Minibinder edits against a HicB family antitoxin

Target, a type II toxin-antitoxin HicB family antitoxin from Gammaproteobacteria (possibly one domain of it): MYFSVGIETPNDDTEAYSLVVPALCIGSYRCYSAADTENDIAAMATEAIQLMLETMKEDGFPVAELRDSGKLTYRQLADYQDCDNWLLLHVDVSAFMN

Starting design, an 82-residue minibinder: SKPKSIQEVQDIADLIAEGVAGGDPELLKEYIGLANDKFDEIYKAVNSGKAAEELEKIFKEMLKDKGVSDEKIKEAIEKALQ

Predicted starting complex, target first:
């Protein structure tokens, strides 16, 4: 499955990149992460996605029904207006399906 | 001739969705969501050497029963691939 990752670039180099995965911010679920460098973003986002999918599987959530609405949709929402960049990231969800 | 990246293919798919939505924000949201569901097929189509033909097949099937003409789909694809 492809996931949109919203990225907030830090104001200075002492702060981390803030990451959000809107497709996994549904109901009571929230998927956030952070990366120290731009090169770490994909790895940190992948780990956060996999941990959230594992939790969803344990809860019996229907992972196969997850949908990503795309960066053009998300960037218009107030919750994601601080995201200055977006990454589309592939994560294999087959292991987390019920 | 390097294959187009995931990000480049997403930009192409987003342009096609914008072209067929015709400025309607609710249709744009719907069509982007549908394109993301089919992203593997779209990625392969863009990198196939027959991008226009393969994308036309995907978007015609994806947008069947949505009231989008074949001509509008073809025009949006041609513009996105320029």
């Amino acid at each position: 499955m492809y996931f949109s990752v919203g990225i907030e670039t830090p104001n200075d180099d002492t702060e981390a990149y803030s990451l959000v995965v809107p497709a996994l911010c549904i109901g009571s679920y929230r998927c956030y992460s952070a990366a120290d460098t731009e090169n770490d973003i994909a790895a940190m986002a992948t780990e956060a996605i996999q941990l959230m999918l594992e939790t969803m599987k344990e809860d019996g959530f229907p992972v196969a029904e997850l949908r990503d609405s795309g960066k053009l949709t998300y960037r218009q929402l107030a919750d994601y207006q601080d995201c200055d960049n977006w990454l589309l990231l592939h994560v294999d969800v087959s292991a987390f399906m019920n | 001739s390097k294959p187009k990246s995931i990000q480049e293919v997403q930009d192409i798919a987003d342009l096609i969705a914008e072209g067929v939505a015709g400025g309607d924000p609710e249709l744009l949201k719907e069509y982007i969501g549908l394109a993301n569901d089919k992203f593997d097929e779209i990625y392969k189509a863009v990198n196939s050497g027959k991008a226009a033909e393969e994308l036309e097949k995907i978007f015609k099937e994806m947008l069947k029963d949505k009231g989008v003409s074949d001509e509008k789909i073809k025009e949006a694809i041609e513009k996105a691939l320029q």

The site on the target comprised strand residues Tyr2, Ser4, Trp86, Leu87 and Leu88, a loop from Arg67 to Gly70, and helical residues Lys71, Leu72 and Thr73. All structures and binding changes here came from a computational model assessing predicted interfaces, and none was measured. Each candidate was made by editing the reference, the best design so far, and was compared with it.

1. With Q7Y in the binder's first helix and K29Q and F39Y in its second, predicted affinity decreased. The edits added an aromatic ring, removed a positive charge and put a hydroxyl on an existing ring. Neither this candidate nor the starting design had a reliable placement on the target, so contacts could not explain the difference.

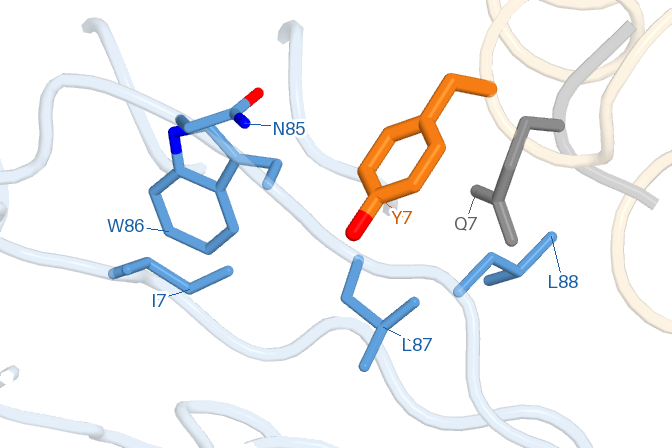
Q7Y near target Trp86, Leu87 and Leu88, with the old side chain in gray, the new one in orange and target residues in blue. Dashes in these pictures mark polar contacts in a single prediction; some don't hold up in repeat predictions, and the text doesn't count them.

2. I6L, in the first helix, had a negative predicted effect. It moved the branch point of a hydrophobic side chain without changing its size, and the binding mode remained uncertain.

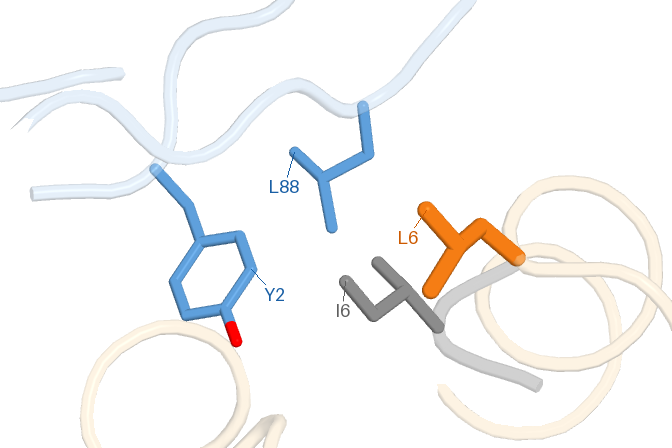
I6L with target Tyr2 and Leu88.

3. The combination of E18H, D37H and D40S was inferior by the score. It removed acidic side chains from both the first helix (position 18) and the second (37 and 40). The model still could not place the binder with confidence, and no single edit could be blamed.

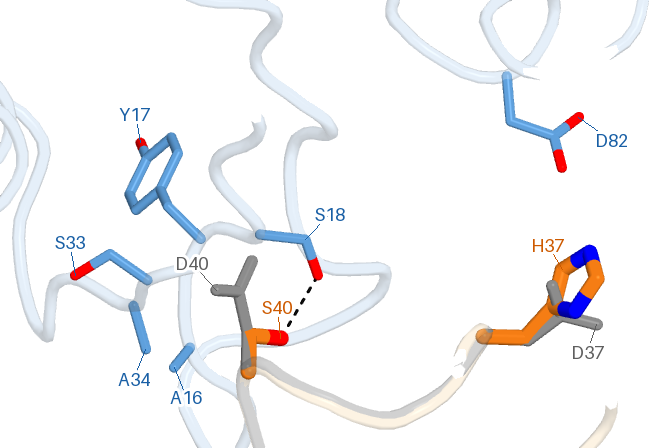
D37H and D40S, with the old binder laid onto the new pose, near target Ala16, Tyr17, Ser18, Ser33, Ala34 and Asp82.

4. Computed binding went down with Q7E. This turned a neutral amide in the first helix into a carboxylate of similar shape, and left no dependable interface to interpret.

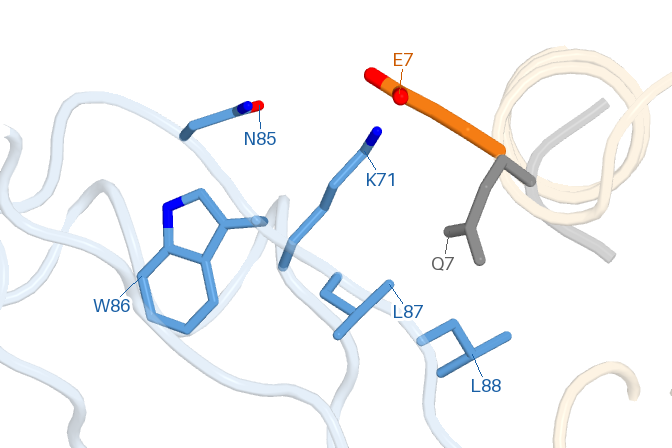
Q7E with target Lys71, Trp86, Leu87 and Leu88.

5. A candidate carrying G33N was predicted to bind worse. A polar side chain in place of this second-helix glycine did not settle the binder on the target, and the starting design remained the reference.

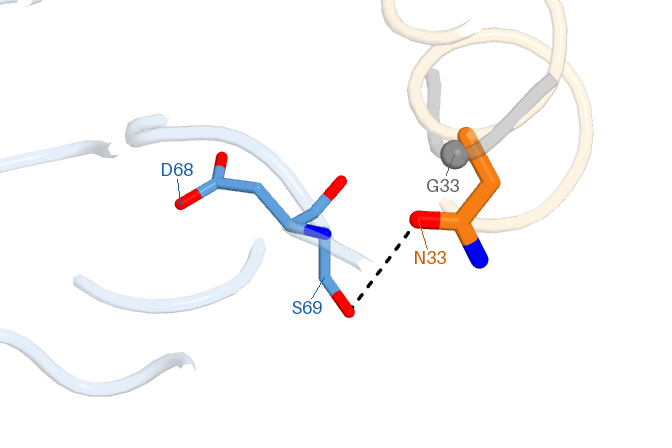
G33N beside target Asp68 and Ser69.

6. With I32G and G33A together, predicted affinity increased sharply. The binder now took a confident pose, in which both of these second-helix residues only grazed the target's Asp68 and Ser69. Such light contact suggested a gain in fit: removing the bulky isoleucine may have let the helix approach the loop, while alanine, which favors helices, may have offset the new glycine's flexibility. Neither edit was tested alone. Both were carried forward in the new reference.

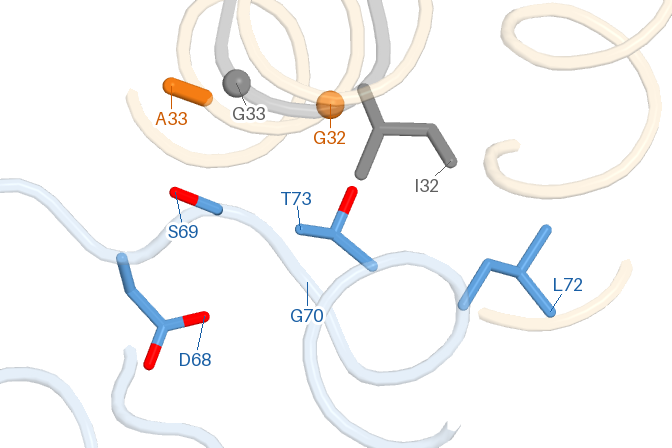
I32G and G33A with target Asp68, Ser69, Gly70, Leu72 and Thr73.

7. E18Q, K29R and F39W had a strongly negative predicted effect. In the reference, binder Glu18 had rested against target Leu72, Lys29 against target Thr73, and Phe39 against target Tyr2 and Leu88. The candidate lost the confident pose. Tryptophan may have been too large for the space phenylalanine filled, although the other edits could equally have contributed.

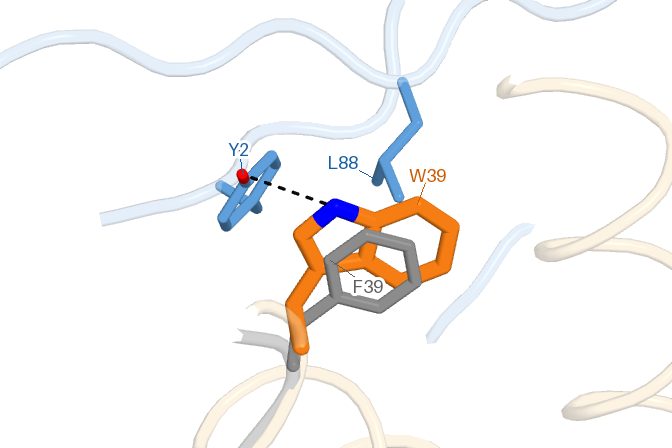
F39W with target Tyr2 and Leu88.

8. Computed binding went down steeply with Q7Y and D14S, both in the first helix. Binder Gln7 had hydrogen-bonded to the backbone of target Leu88, while Asp14 had formed a salt bridge with target Lys71 and lain against Leu72. No reliable pose survived. Tyrosine lacks the amide and serine lacks the charge, so the pair plausibly removed polar anchors at both ends of the site.

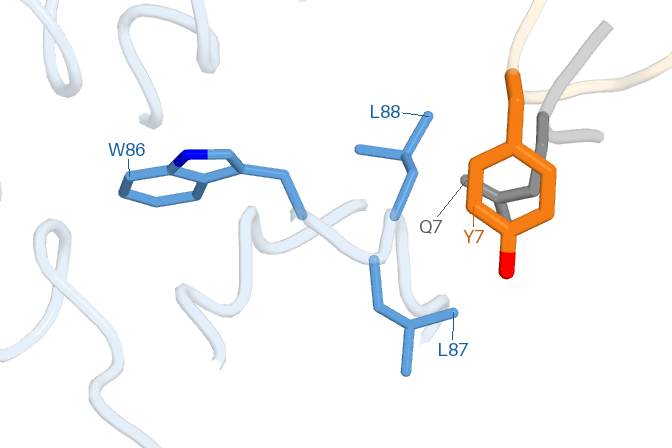
Q7Y with target Trp86, Leu87 and Leu88.

9. The pair I6Y and F39I was far inferior by the score. Binder Ile6 and Phe39 had converged on target Leu88 from different helices, with Phe39 also meeting target Tyr2. Afterward the binder's placement was uncertain. Adding a ring on one side apparently did not make up for removing one on the other, suggesting that this hydrophobic cluster depended on shape.

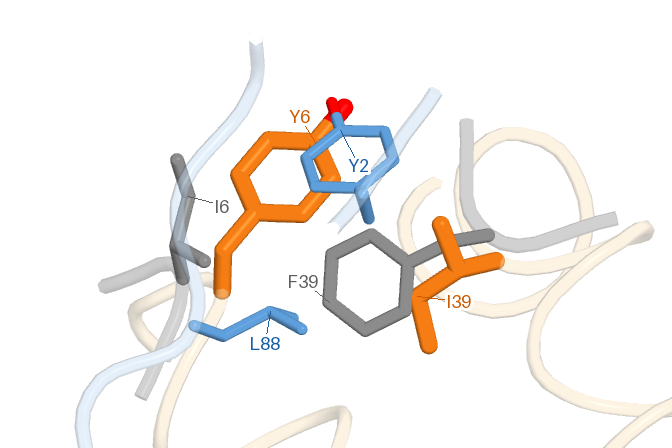
F39I and I6Y with target Tyr2 and Leu88.

10. I6L, now on the reference carrying Gly32 and Ala33, was predicted to bind worse. Isoleucine had packed against target Leu88, whereas leucine only brushed Leu88 and Tyr2. Neighboring binder Gln7 also lost its hydrogen bond to the Leu88 backbone. In this background, the altered branching seemed to loosen that end of the first helix.

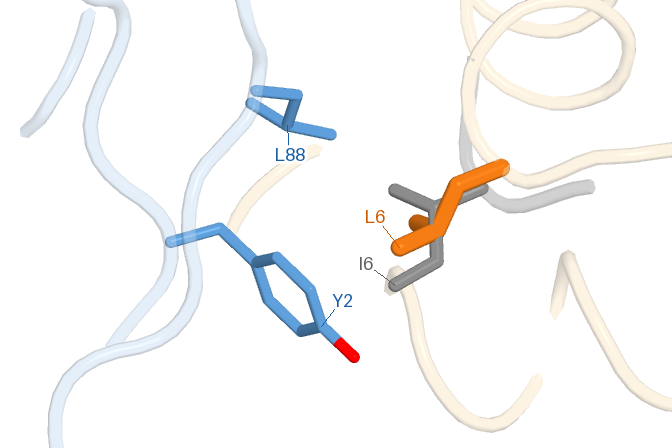
I6L with target Tyr2 and Leu88.

11. The predicted effect of D14E was positive. Binder Asp14 had paired with the charge of target Lys71 and touched Leu72. Glutamate gave up that salt bridge, hydrogen-bonded to the backbone of Lys71 and Leu72, and packed against target Gly70 and Leu72. Its extra methylene probably let the carboxylate reach backbone NH groups at the start of the target's helix, a favorable place for negative charge. This candidate became the reference.

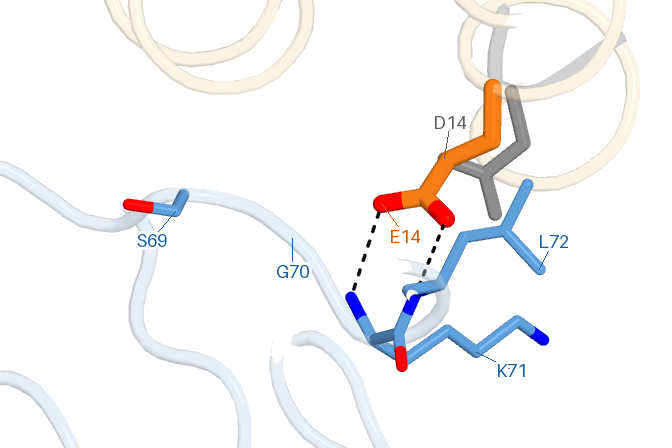
D14E with target Ser69, Gly70, Lys71 and Leu72.

12. With I6L on the Glu14 background, predicted affinity was essentially unchanged. Leucine again traded isoleucine's packing on target Leu88 for glancing contact with Tyr2 and Leu88. Binder Glu14 gained packing against target Lys71, and binder Asn36 exchanged its hydrogen bonds with target Asp68 for one to the Tyr2 backbone. Gains and losses appeared to cancel, and the edit was not kept.

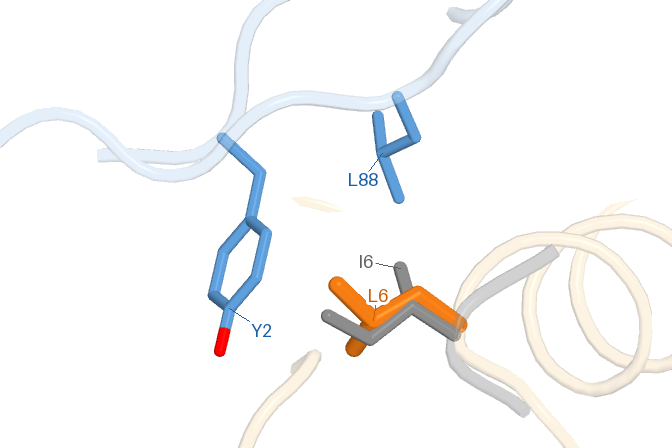
I6L with target Tyr2 and Leu88.

13. S1N left computed binding about level. Neither serine nor asparagine at the binder's N-terminal loop made a lasting contact with the target, which fitted the neutral result. The reference stayed as it was.

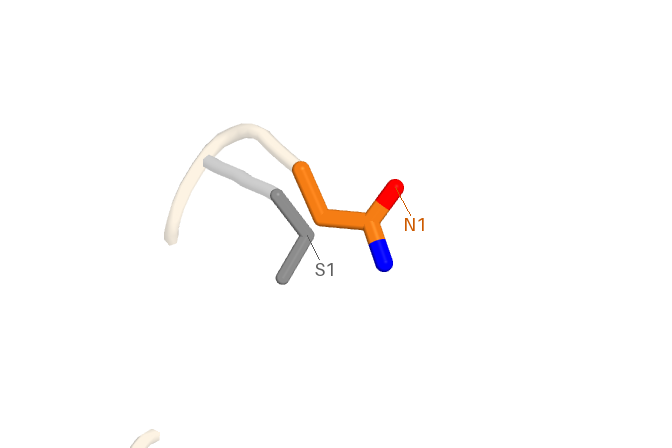
S1N, with no target residue close enough to be drawn.

14. A candidate combining I6L, Q7N and E18L, all in the first helix, was superior by the score. Leu6 now packed against target Tyr2 as well as Leu88. Asn7 retained glutamine's contact with target Leu87 and hydrogen bond to the Leu88 backbone, and added a bond to the Trp86 backbone. Leu18 lay against target Leu72 as glutamate had, but offered it a fully nonpolar partner. Binder Gln10 gained a hydrogen bond to target Ser4, and the Glu14 and Asn36 shifts of candidate 12 recurred. The shorter amide may have drawn the helix closer to the strand and seated Leu6. I6L alone had not helped, and the other edits were not isolated, so the gain belonged to the set. All three entered the reference.

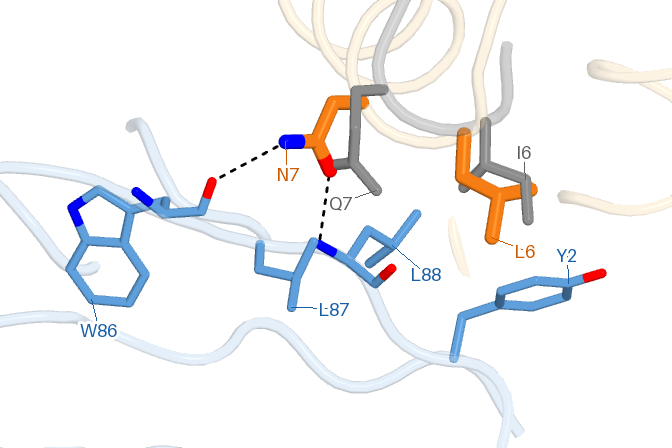
Q7N and I6L with target Tyr2, Trp86, Leu87 and Leu88.

15. L28Y, in the second helix, was predicted to bind much worse. Leucine had packed against target Leu72, and tyrosine reached both Leu72 and Thr73. However, the first helix lost packing along its length: binder Leu6 on target Leu88, Glu14 on target Lys71, and Leu18 on target Leu72. The larger ring probably acted as a wedge, gaining a local contact while displacing the neighboring helix.

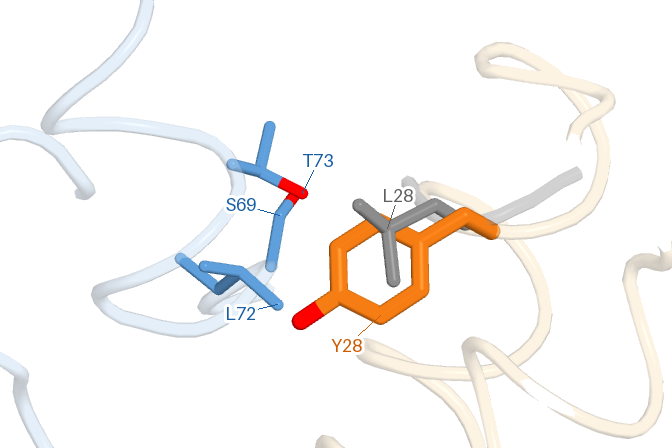
L28Y with target Ser69, Leu72 and Thr73.

16. Predicted affinity decreased greatly with E14P, L18R and L34Y. Binder Glu14 had gripped the backbone of target Lys71 and Leu72, Leu18 had covered Leu72, and Leu34 had only skimmed target Arg67. The candidate had no trustworthy pose. Proline removed the carboxylate and likely distorted the first helix, while arginine put charge against a hydrophobic residue, but the three effects could not be separated.

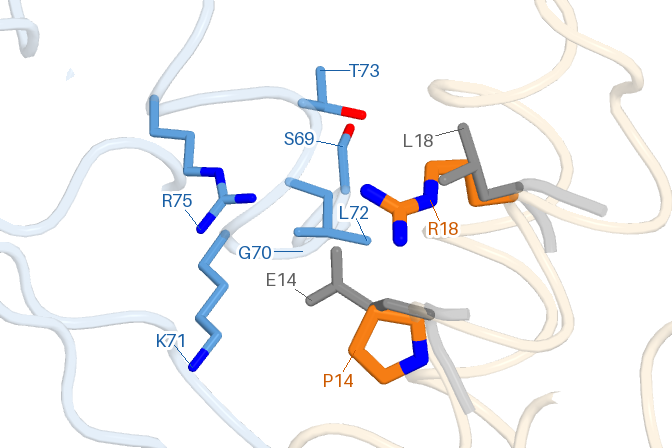
E14P and L18R with target Ser69, Gly70, Lys71, Leu72, Thr73 and Arg75.

The best design overall was candidate 14, carrying I6L, Q7N, D14E, E18L, I32G and G33A. It had a confident modelled interface and was predicted to bind far better than the start.

Final sequence: SKPKSLNEVQDIAELIALGVAGGDPELLKEYGALANDKFDEIYKAVNSGKAAEELEKIFKEMLKDKGVSDEKIKEAIEKALQ

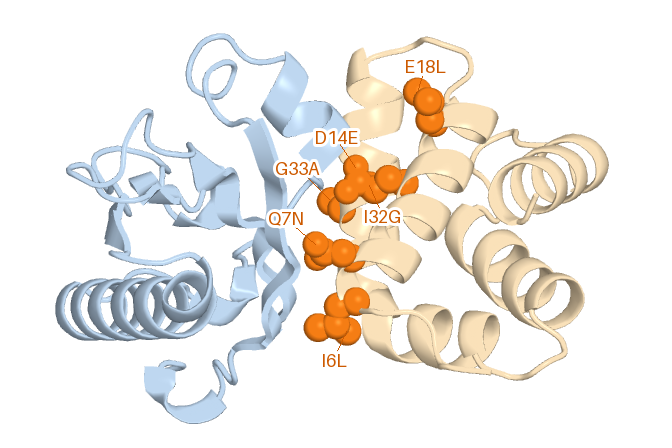
The whole final complex, with the target in pale blue, the binder in pale orange and side chains that differ from the start as orange spheres.

The predictions favored a binder that covered two hydrophobic patches with side chains of fitting size. Binder Leu6 and Phe39 packed against target Tyr2 and Leu88, while binder Leu18 and Leu28 met target Leu72, with binder Lys29 against adjacent Thr73. Leucine at position 6 was favored only alongside Asn7 and Leu18. Small residues at binder positions 32 and 33, glycine and alanine as a pair, suited the stretch facing the target's loop.

The favored polar side chains reached the target's backbone: glutamate at binder position 14 for Lys71 and Leu72, and a short amide at position 7 for Trp86 and Leu88. Positions never edited alone supported these in the final model. Binder Gln10 hydrogen-bonded to target Ser4, and Asn36 and Asp40 to target Tyr2. Binder Asp11 formed a salt bridge with target Lys71, as did Glu30 and Asp37 with target Arg67.

The predictions most clearly disfavored a bulky ring at binder position 28. With less certainty, because the edits came in groups, they also argued against tyrosine at 6 or 7, serine or proline at 14, arginine at 18, and replacing Phe39.